# Shaping a nanobody against a HigA family antidote protein

The target, a HigA family addiction module antidote protein from Sphaerotilaceae: MRATPRPPVLPLAPRGVPLRRPEHPGRFLNRHCLMPLGISQSAAARLLGISRRRVSELVLGQRAMSADTAIRCALAFGVDAGFWLQLQARWDSYHHWRELRERMREGRDRPVQRPPAG

The starting binder, a nanobody of 123 residues: EVQLVESGGGLVQAGGSLRLFCAASGFPVSDYVMAWLRQAPGKRREWVATIIRSGRTEYADSVKDRFTISRDNAKNTVSLQMNSLKPEDTAIYFCARFLNVRPGETPGQLFYWGQGTQVTVSS

The target site includes a helical stretch carrying Phe28, His32, Cys33, Pro36 and Leu37, and another carrying Ala43, Arg46 and Leu47. It also takes in the helical residues Ala74 to Phe77, the loop from Gly78 to Asp80, and the helix bearing Gly82, Phe83 and Gln86. The nanobody meets it with framework residues and its three variable loops, CDR1 to CDR3. Numbering is sequential along each chain and follows no antibody scheme.

Nothing here is measured experimentally; structures and binding effects alike are computational predictions. Each candidate makes substitutions in the template, the best binder so far, and is compared with it.

## Candidate 1

Problem: With tryptophan in place of Arg56 in CDR2, does the binder hold the target any differently?

Solution: Yes, it is predicted to lose some hold. Arg56 hydrogen bonds to the backbone of target Leu47, whereas tryptophan finds no steady partner in this setting. Gains elsewhere, including a salt bridge from binder Glu58 to target Arg46, apparently fail to compensate.

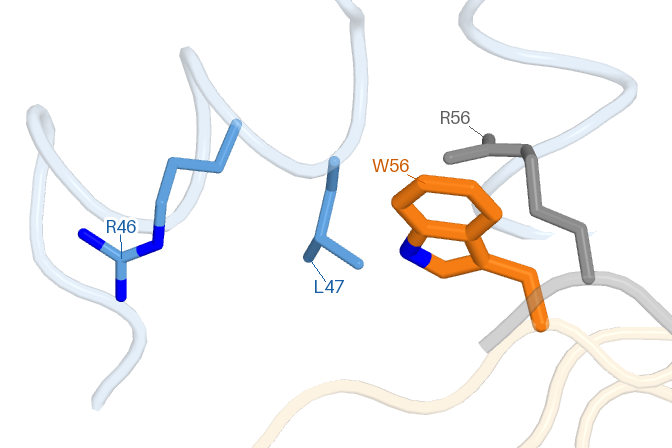
Tryptophan (orange) in place of Arg56 (gray), with target Arg46 and Leu47 in blue. Each close-up shows one of several predicted models, with close polar atoms joined by dashes; the text follows the consensus of the predictions, so the two can differ.

## Candidate 2

Problem: Would the candidate with histidine in place of Phe98, in CDR3, bind the target more tightly or more loosely than the template?

Solution: More loosely, by prediction. Phenylalanine lies against target Leu37 and Phe77. The smaller, more polar histidine still touches Phe77 and bonds to its backbone, but leaves Leu37. Binder Val101 also loses its backbone hydrogen bond with target Gly78, so the cost may extend along the loop.

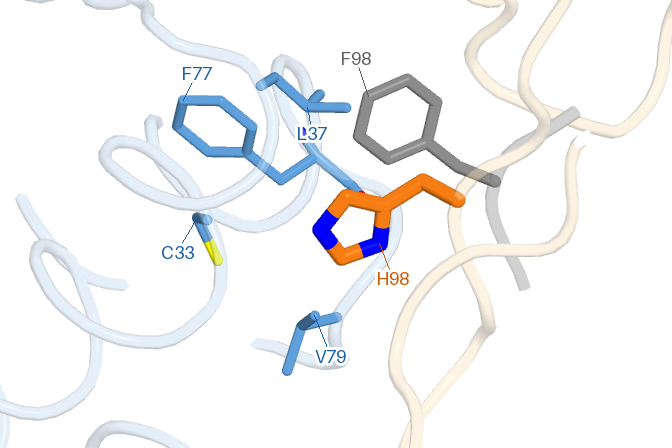
Histidine in place of Phe98, with target Cys33, Leu37, Phe77 and Val79.

## Candidate 3

Problem: Does methionine in place of Ile52, in CDR2, render the binder less effective?

Solution: No, it is predicted to be more effective, and this becomes the template. Isoleucine only grazes target Leu75 and Ala76, while methionine settles against both and reaches target Leu47. Its longer, flexible chain probably fits this hydrophobic patch better. Binder Arg56 also gains a hydrogen bond to the backbone of target Arg46.

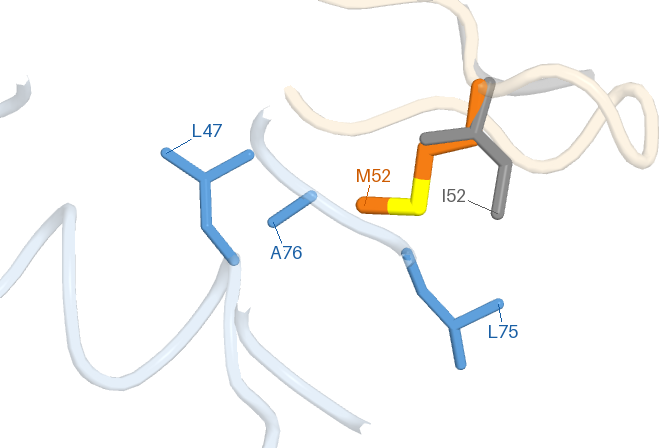
Methionine in place of Ile52, with target Leu47, Leu75 and Ala76.

## Candidate 4

Problem: With binder Met52 present, would histidine in place of Phe98 compromise the hold?

Solution: Yes, the predicted hold is far weaker. Histidine now bonds to the backbone of target His32 and touches Cys33 and Leu37, leaving Phe77. The binder shifts, and its framework Trp47 trades a backbone-to-backbone bond with target Leu37 for another hydrogen bond there. The rest of this template may suit the new position poorly.

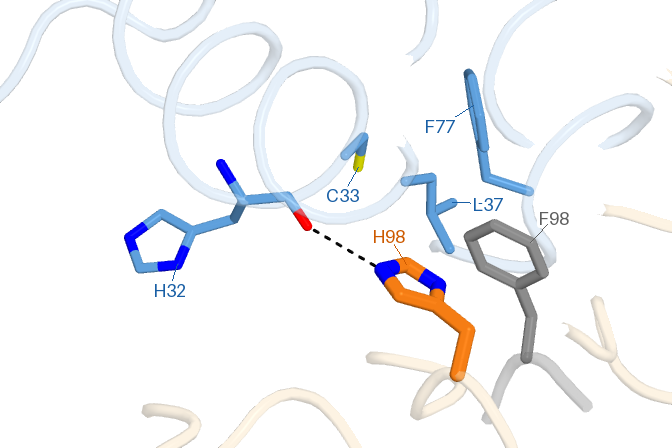
Histidine in place of Phe98, with target His32, Cys33, Leu37 and Phe77.

## Candidate 5

Problem: Does binding improve with serine in place of Arg53 and glutamate in place of Arg56 in CDR2, plus isoleucine in place of Phe111 in CDR3?

Solution: No, predicted binding declines sharply. Hydrogen bonds to the target backbone disappear, from Arg53 to Ala74 and from Arg56 to Arg46 and Leu47. Isoleucine keeps phenylalanine's contacts with target Pro36 and Leu37. That points toward CDR2, although this candidate cannot separate the effects.

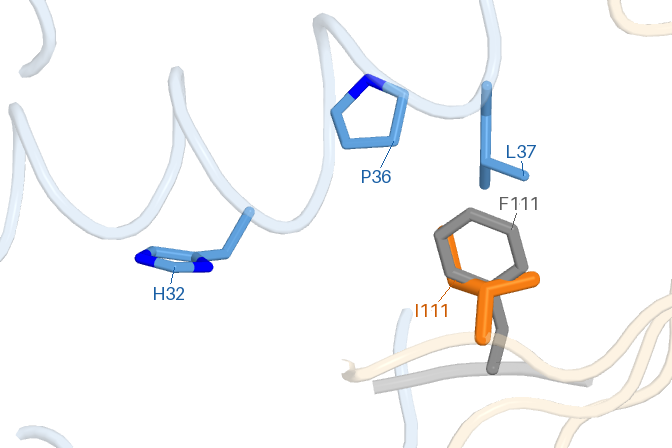
Isoleucine in place of Phe111, with target His32, Pro36 and Leu37.

## Candidate 6

Problem: Does the hold change with histidine in place of Arg56 and, in CDR3, isoleucine in place of both Val101 and Leu110?

Solution: Yes, the modelled hold weakens. Ile101 preserves valine's contacts, and Ile110 keeps target His32 while adding Cys33. The visible loss is at binder position 56, where histidine is probably too short to reach the backbone of target Arg46 and Leu47, though any of the substitutions could contribute.

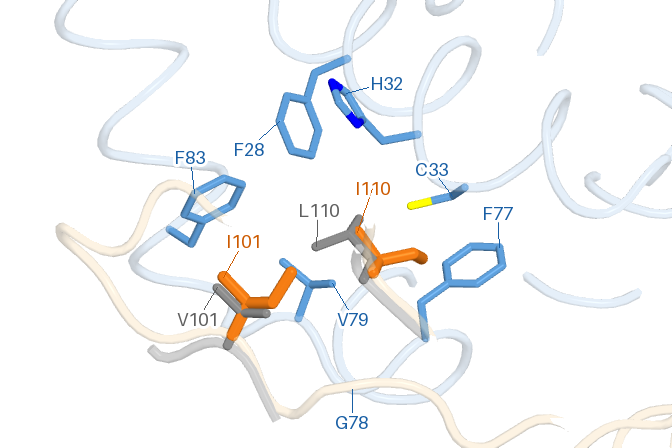
Isoleucine in place of Val101 and Leu110, with target residues including His32, Cys33, Val79 and Phe83.

## Candidate 7

Problem: Is binding stronger or weaker with phenylalanine in place of Leu99, alanine in place of Pro103 and tyrosine in place of Leu110, all in CDR3?

Solution: It is computed to be weaker. Proline rests on target Asp80, Gly82 and Phe83, but the smaller alanine reaches only Gly82, and binder Met52 loses target Leu75. These losses may outweigh tyrosine's addition of target Phe28 alongside His32. Binder position 99 skims the surface either way.

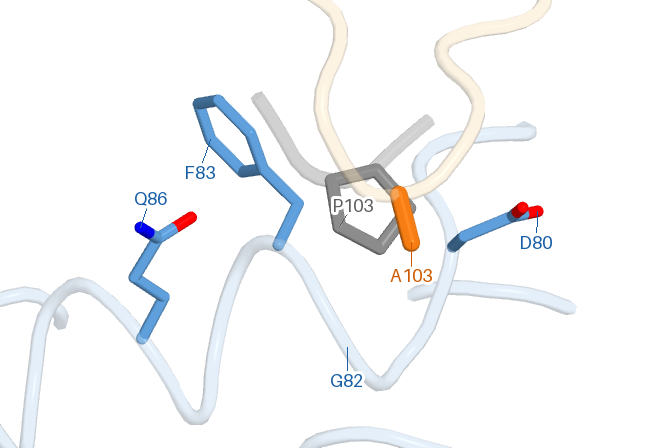
Alanine in place of Pro103, with target Asp80, Gly82, Phe83 and Gln86.

## Candidate 8

Problem: Do valine in place of Arg56 and serine in place of Pro103 make the binder less effective?

Solution: Yes, it is predicted to be less effective. Valine's side chain cannot donate arginine's hydrogen bonds and makes no lasting contact. Serine, like alanine, keeps target Gly82 but gives up Asp80 and Phe83. Both shorter side chains plausibly share the cost.

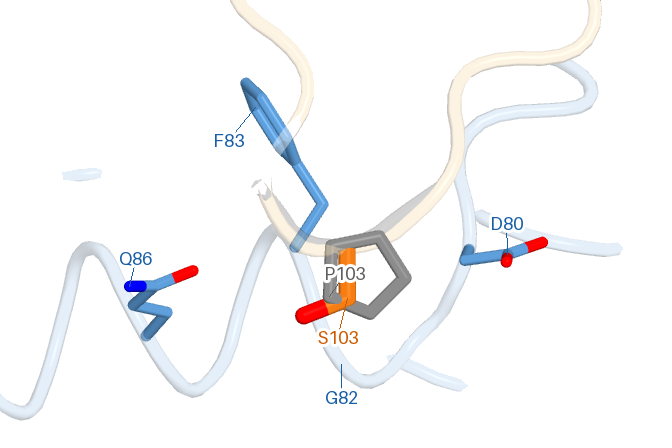
Serine in place of Pro103, with target Asp80, Gly82, Phe83 and Gln86.

## Candidate 9

Problem: Would isoleucine in place of Val33, in CDR1, compromise the hold?

Solution: Unlikely; the predicted hold stays about the same. The extra carbon adds target Phe77 to the existing Ala76 contact, while binder Met52 loses target Leu75. Gain and loss may cancel, and the template keeps valine.

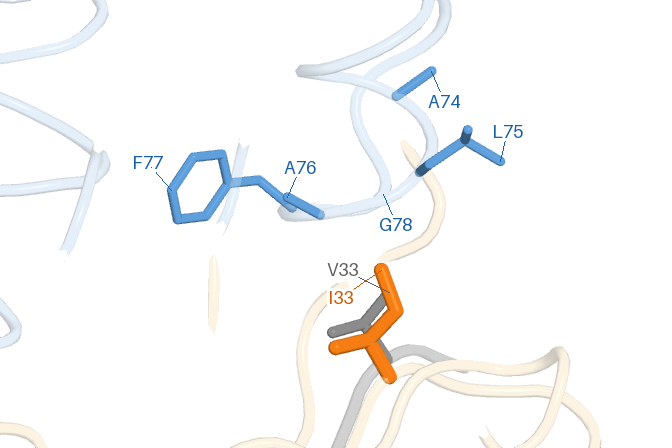
Isoleucine in place of Val33, with target Ala74 through Gly78.

## Candidate 10

Problem: Does binding improve with tyrosine in place of Thr50 and tryptophan in place of Glu58 in CDR2, plus tryptophan in place of Phe111?

Solution: No, predicted binding is far worse. In the template, Thr50 touches target Leu47, Glu58 touches target Arg46 and Leu47, and Phe111 covers target Pro36 and Leu37. The candidate cannot be placed reliably, so its contacts are unknown. Crowding by three larger side chains is one possible cause.

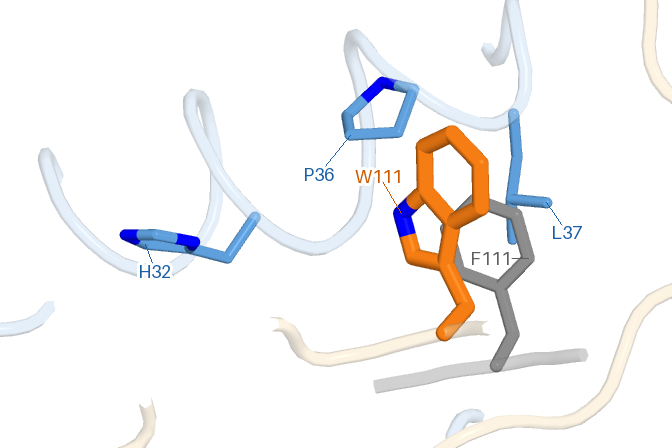
Tryptophan in place of Phe111, with target His32, Pro36 and Leu37.

## Candidate 11

Problem: If serine in place of Arg53 is the only substitution, does the binder hold on any differently?

Solution: Yes, it is expected to lose some hold. Arginine's hydrogen bond to the backbone of target Ala74 vanishes, serine makes no steady contact, and other contacts are unchanged. This isolates part of candidate 5 and suggests that a hydrogen bond donor here needs a long reach.

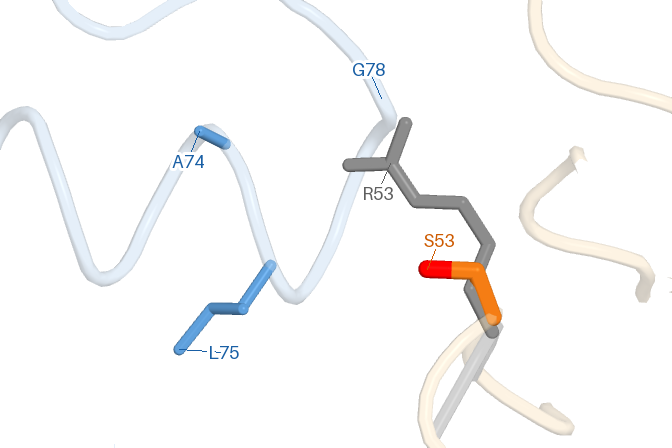
Serine in place of Arg53, with target Ala74, Leu75 and Gly78.

## Candidate 12

Problem: Would the candidate with valine in place of Leu99 and histidine in place of Leu110 bind better or worse than the template?

Solution: Worse, in the prediction. Binder position 99 remains marginal, but histidine loses leucine's packing against target His32, perhaps because it is more polar. Elsewhere in CDR3, Pro107 gains target Phe28 while Pro103 loses target Phe83. Neither substitution can be singled out.

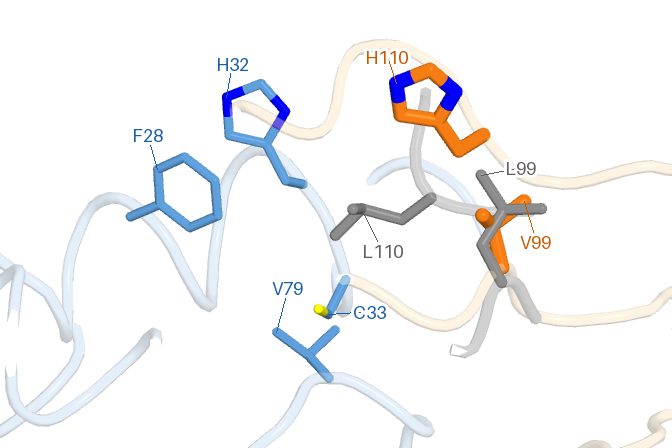
Histidine in place of Leu110 and valine in place of Leu99, with target Phe28, His32, Cys33 and Val79.

## Candidate 13

Problem: Do tryptophan in place of Arg56, histidine in place of Phe98 and valine in place of Pro103 render the binder less effective?

Solution: No, it is predicted to be more effective, and all three enter the template. The binder shifts, and Trp56 lies against target Arg46 and Leu47, replacing arginine's hydrogen bonds with packing. His98 leaves target Phe77, bonds to the His32 backbone and touches Cys33 and Leu37. Val103 keeps target Gly82 and Phe83, and its backbone bonds to Asp80, plausibly through the amide hydrogen that proline lacks.

Trp56 and His98 each fare worse as single substitutions, so they may depend on their company: the shift seen with His98 could give tryptophan a surface to rest on. Val103 is not tested alone, and the credit belongs to the combination.

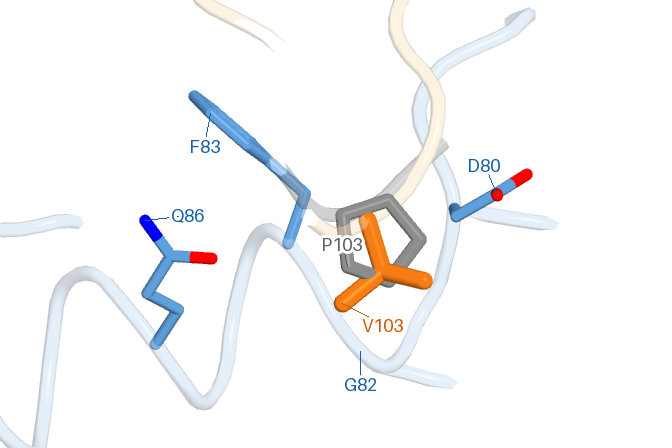
Valine in place of Pro103, with target Asp80, Gly82, Phe83 and Gln86.

## Candidate 14

Problem: Would alanine in place of Gly108, in CDR3, compromise the hold?

Solution: Yes, the computed hold weakens. Neither residue steadily touches the target, yet binder Val101 loses its backbone bond with target Gly78, Leu99 leaves target His32, and Arg53 loses its bond to the backbone of target Phe77. Glycine may permit a loop shape that alanine strains.

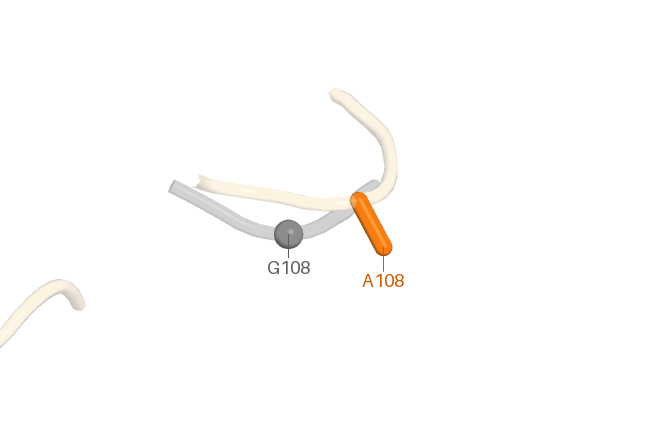
Alanine in place of Gly108, with no target residue near enough to draw.

## Candidate 15

Problem: Does aspartate in place of Glu105, in CDR3, improve binding?

Solution: No, predicted binding is on a par, and the template stays. Both acidic residues merely brush target Phe83, so their length probably matters little. Binder Asn100 loses contact with target Gly78 at no evident cost.

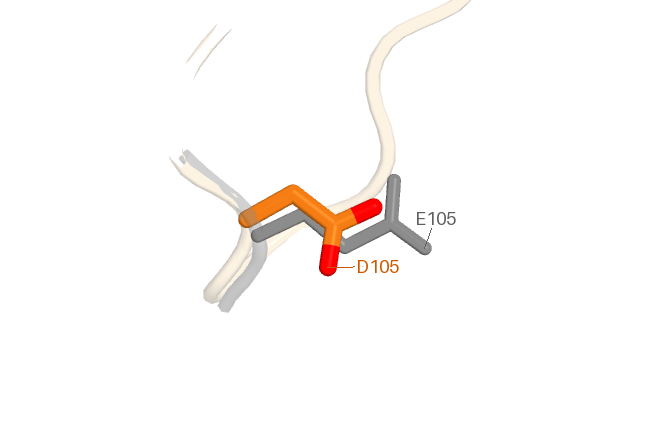
Aspartate in place of Glu105, with no target residue close enough to show.

## Candidate 16

Problem: With aspartate in place of Glu58 and alanine in place of Val101, does the hold change?

Solution: Yes, it is predicted to loosen. Glu58 only skirts the target in this template, as does aspartate. Alanine keeps the backbone bond with target Asp80 and contact with Phe83, but loses the Gly78 bond and Val79 packing. Reduced bulk at binder position 101 is the likelier cause, though it is not isolated.

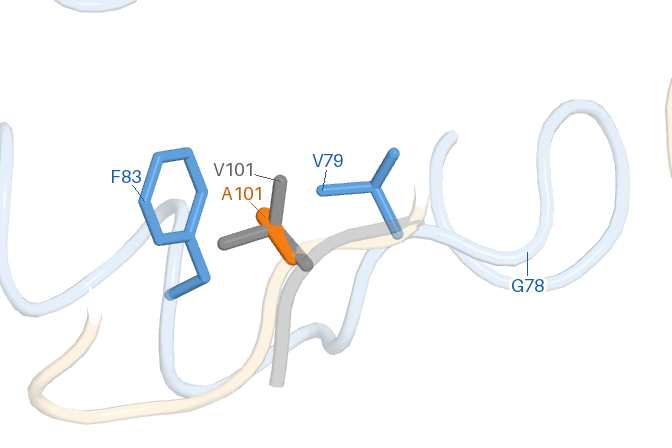
Alanine in place of Val101, with target Gly78, Val79 and Phe83.

## Candidate 17

Problem: With phenylalanine in place of Leu99 and tryptophan in place of Val101, would the candidate bind better or worse than the template?

Solution: Better, by prediction, and both are kept. Tryptophan retains target Val79, Phe83 and the Asp80 backbone bond, gives up the Gly78 bond, and extends to Phe28 and His32. Phe99 loses leucine's contact with target His32 and only grazes Val79. The broad indole ring probably helps by bridging two target helices, but the pair is only tested together.

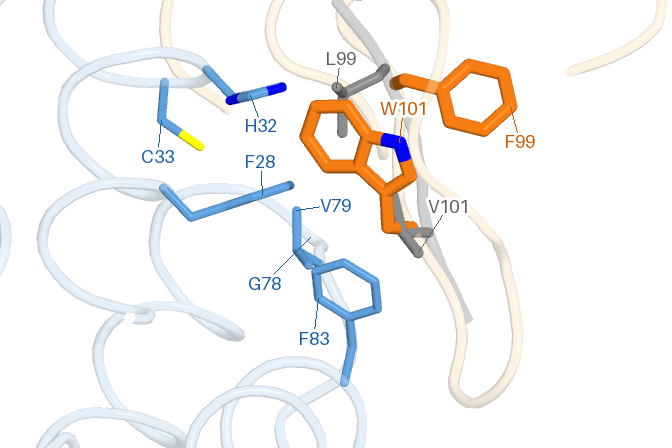
Tryptophan in place of Val101 and phenylalanine in place of Leu99, with target residues including Phe28, His32, Val79 and Phe83.

## The resulting design

Candidate 17 is the best overall, carrying Met52, Trp56, His98, Phe99, Trp101 and Val103. It is predicted to bind far better than the starting nanobody, and its interface is modelled with confidence.

Its sequence: EVQLVESGGGLVQAGGSLRLFCAASGFPVSDYVMAWLRQAPGKRREWVATIMRSGWTEYADSVKDRFTISRDNAKNTVSLQMNSLKPEDTAIYFCARHFNWRVGETPGQLFYWGQGTQVTVSS

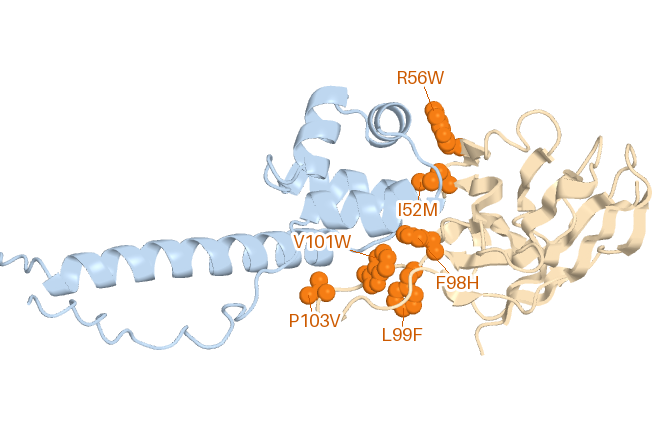
The final complex, with the target pale blue, the binder pale orange and the substituted side chains as orange spheres.

## What this target wants from a binder

The predictions favor hydrophobic packing accompanied by hydrogen bonds to the target backbone. Binder Val33, Trp47, Thr50 and Phe111 gather around target Leu37. In CDR2, flexible Met52 covers target Ile39, Leu47, Ala76 and Phe77, while the long donor Arg53 reaches the backbone of target Ala74 and Leu75.

In CDR3, they favor a large aromatic at 101, tested alongside Phe99, with its backbone paired to target Asp80. They also favor glycine at 108 and leucine at 110, the latter against target His32. Trp56, His98 and Val103 are favored as a set; outside that set, the original arginine, phenylalanine and proline fare better in every comparison made.

The computed outcomes argue against short side chains at binder positions 53 and 56 and against enlarging 50, 58 and 111 together. More tentatively, they disfavor alanine at 101 and alanine or serine at 103.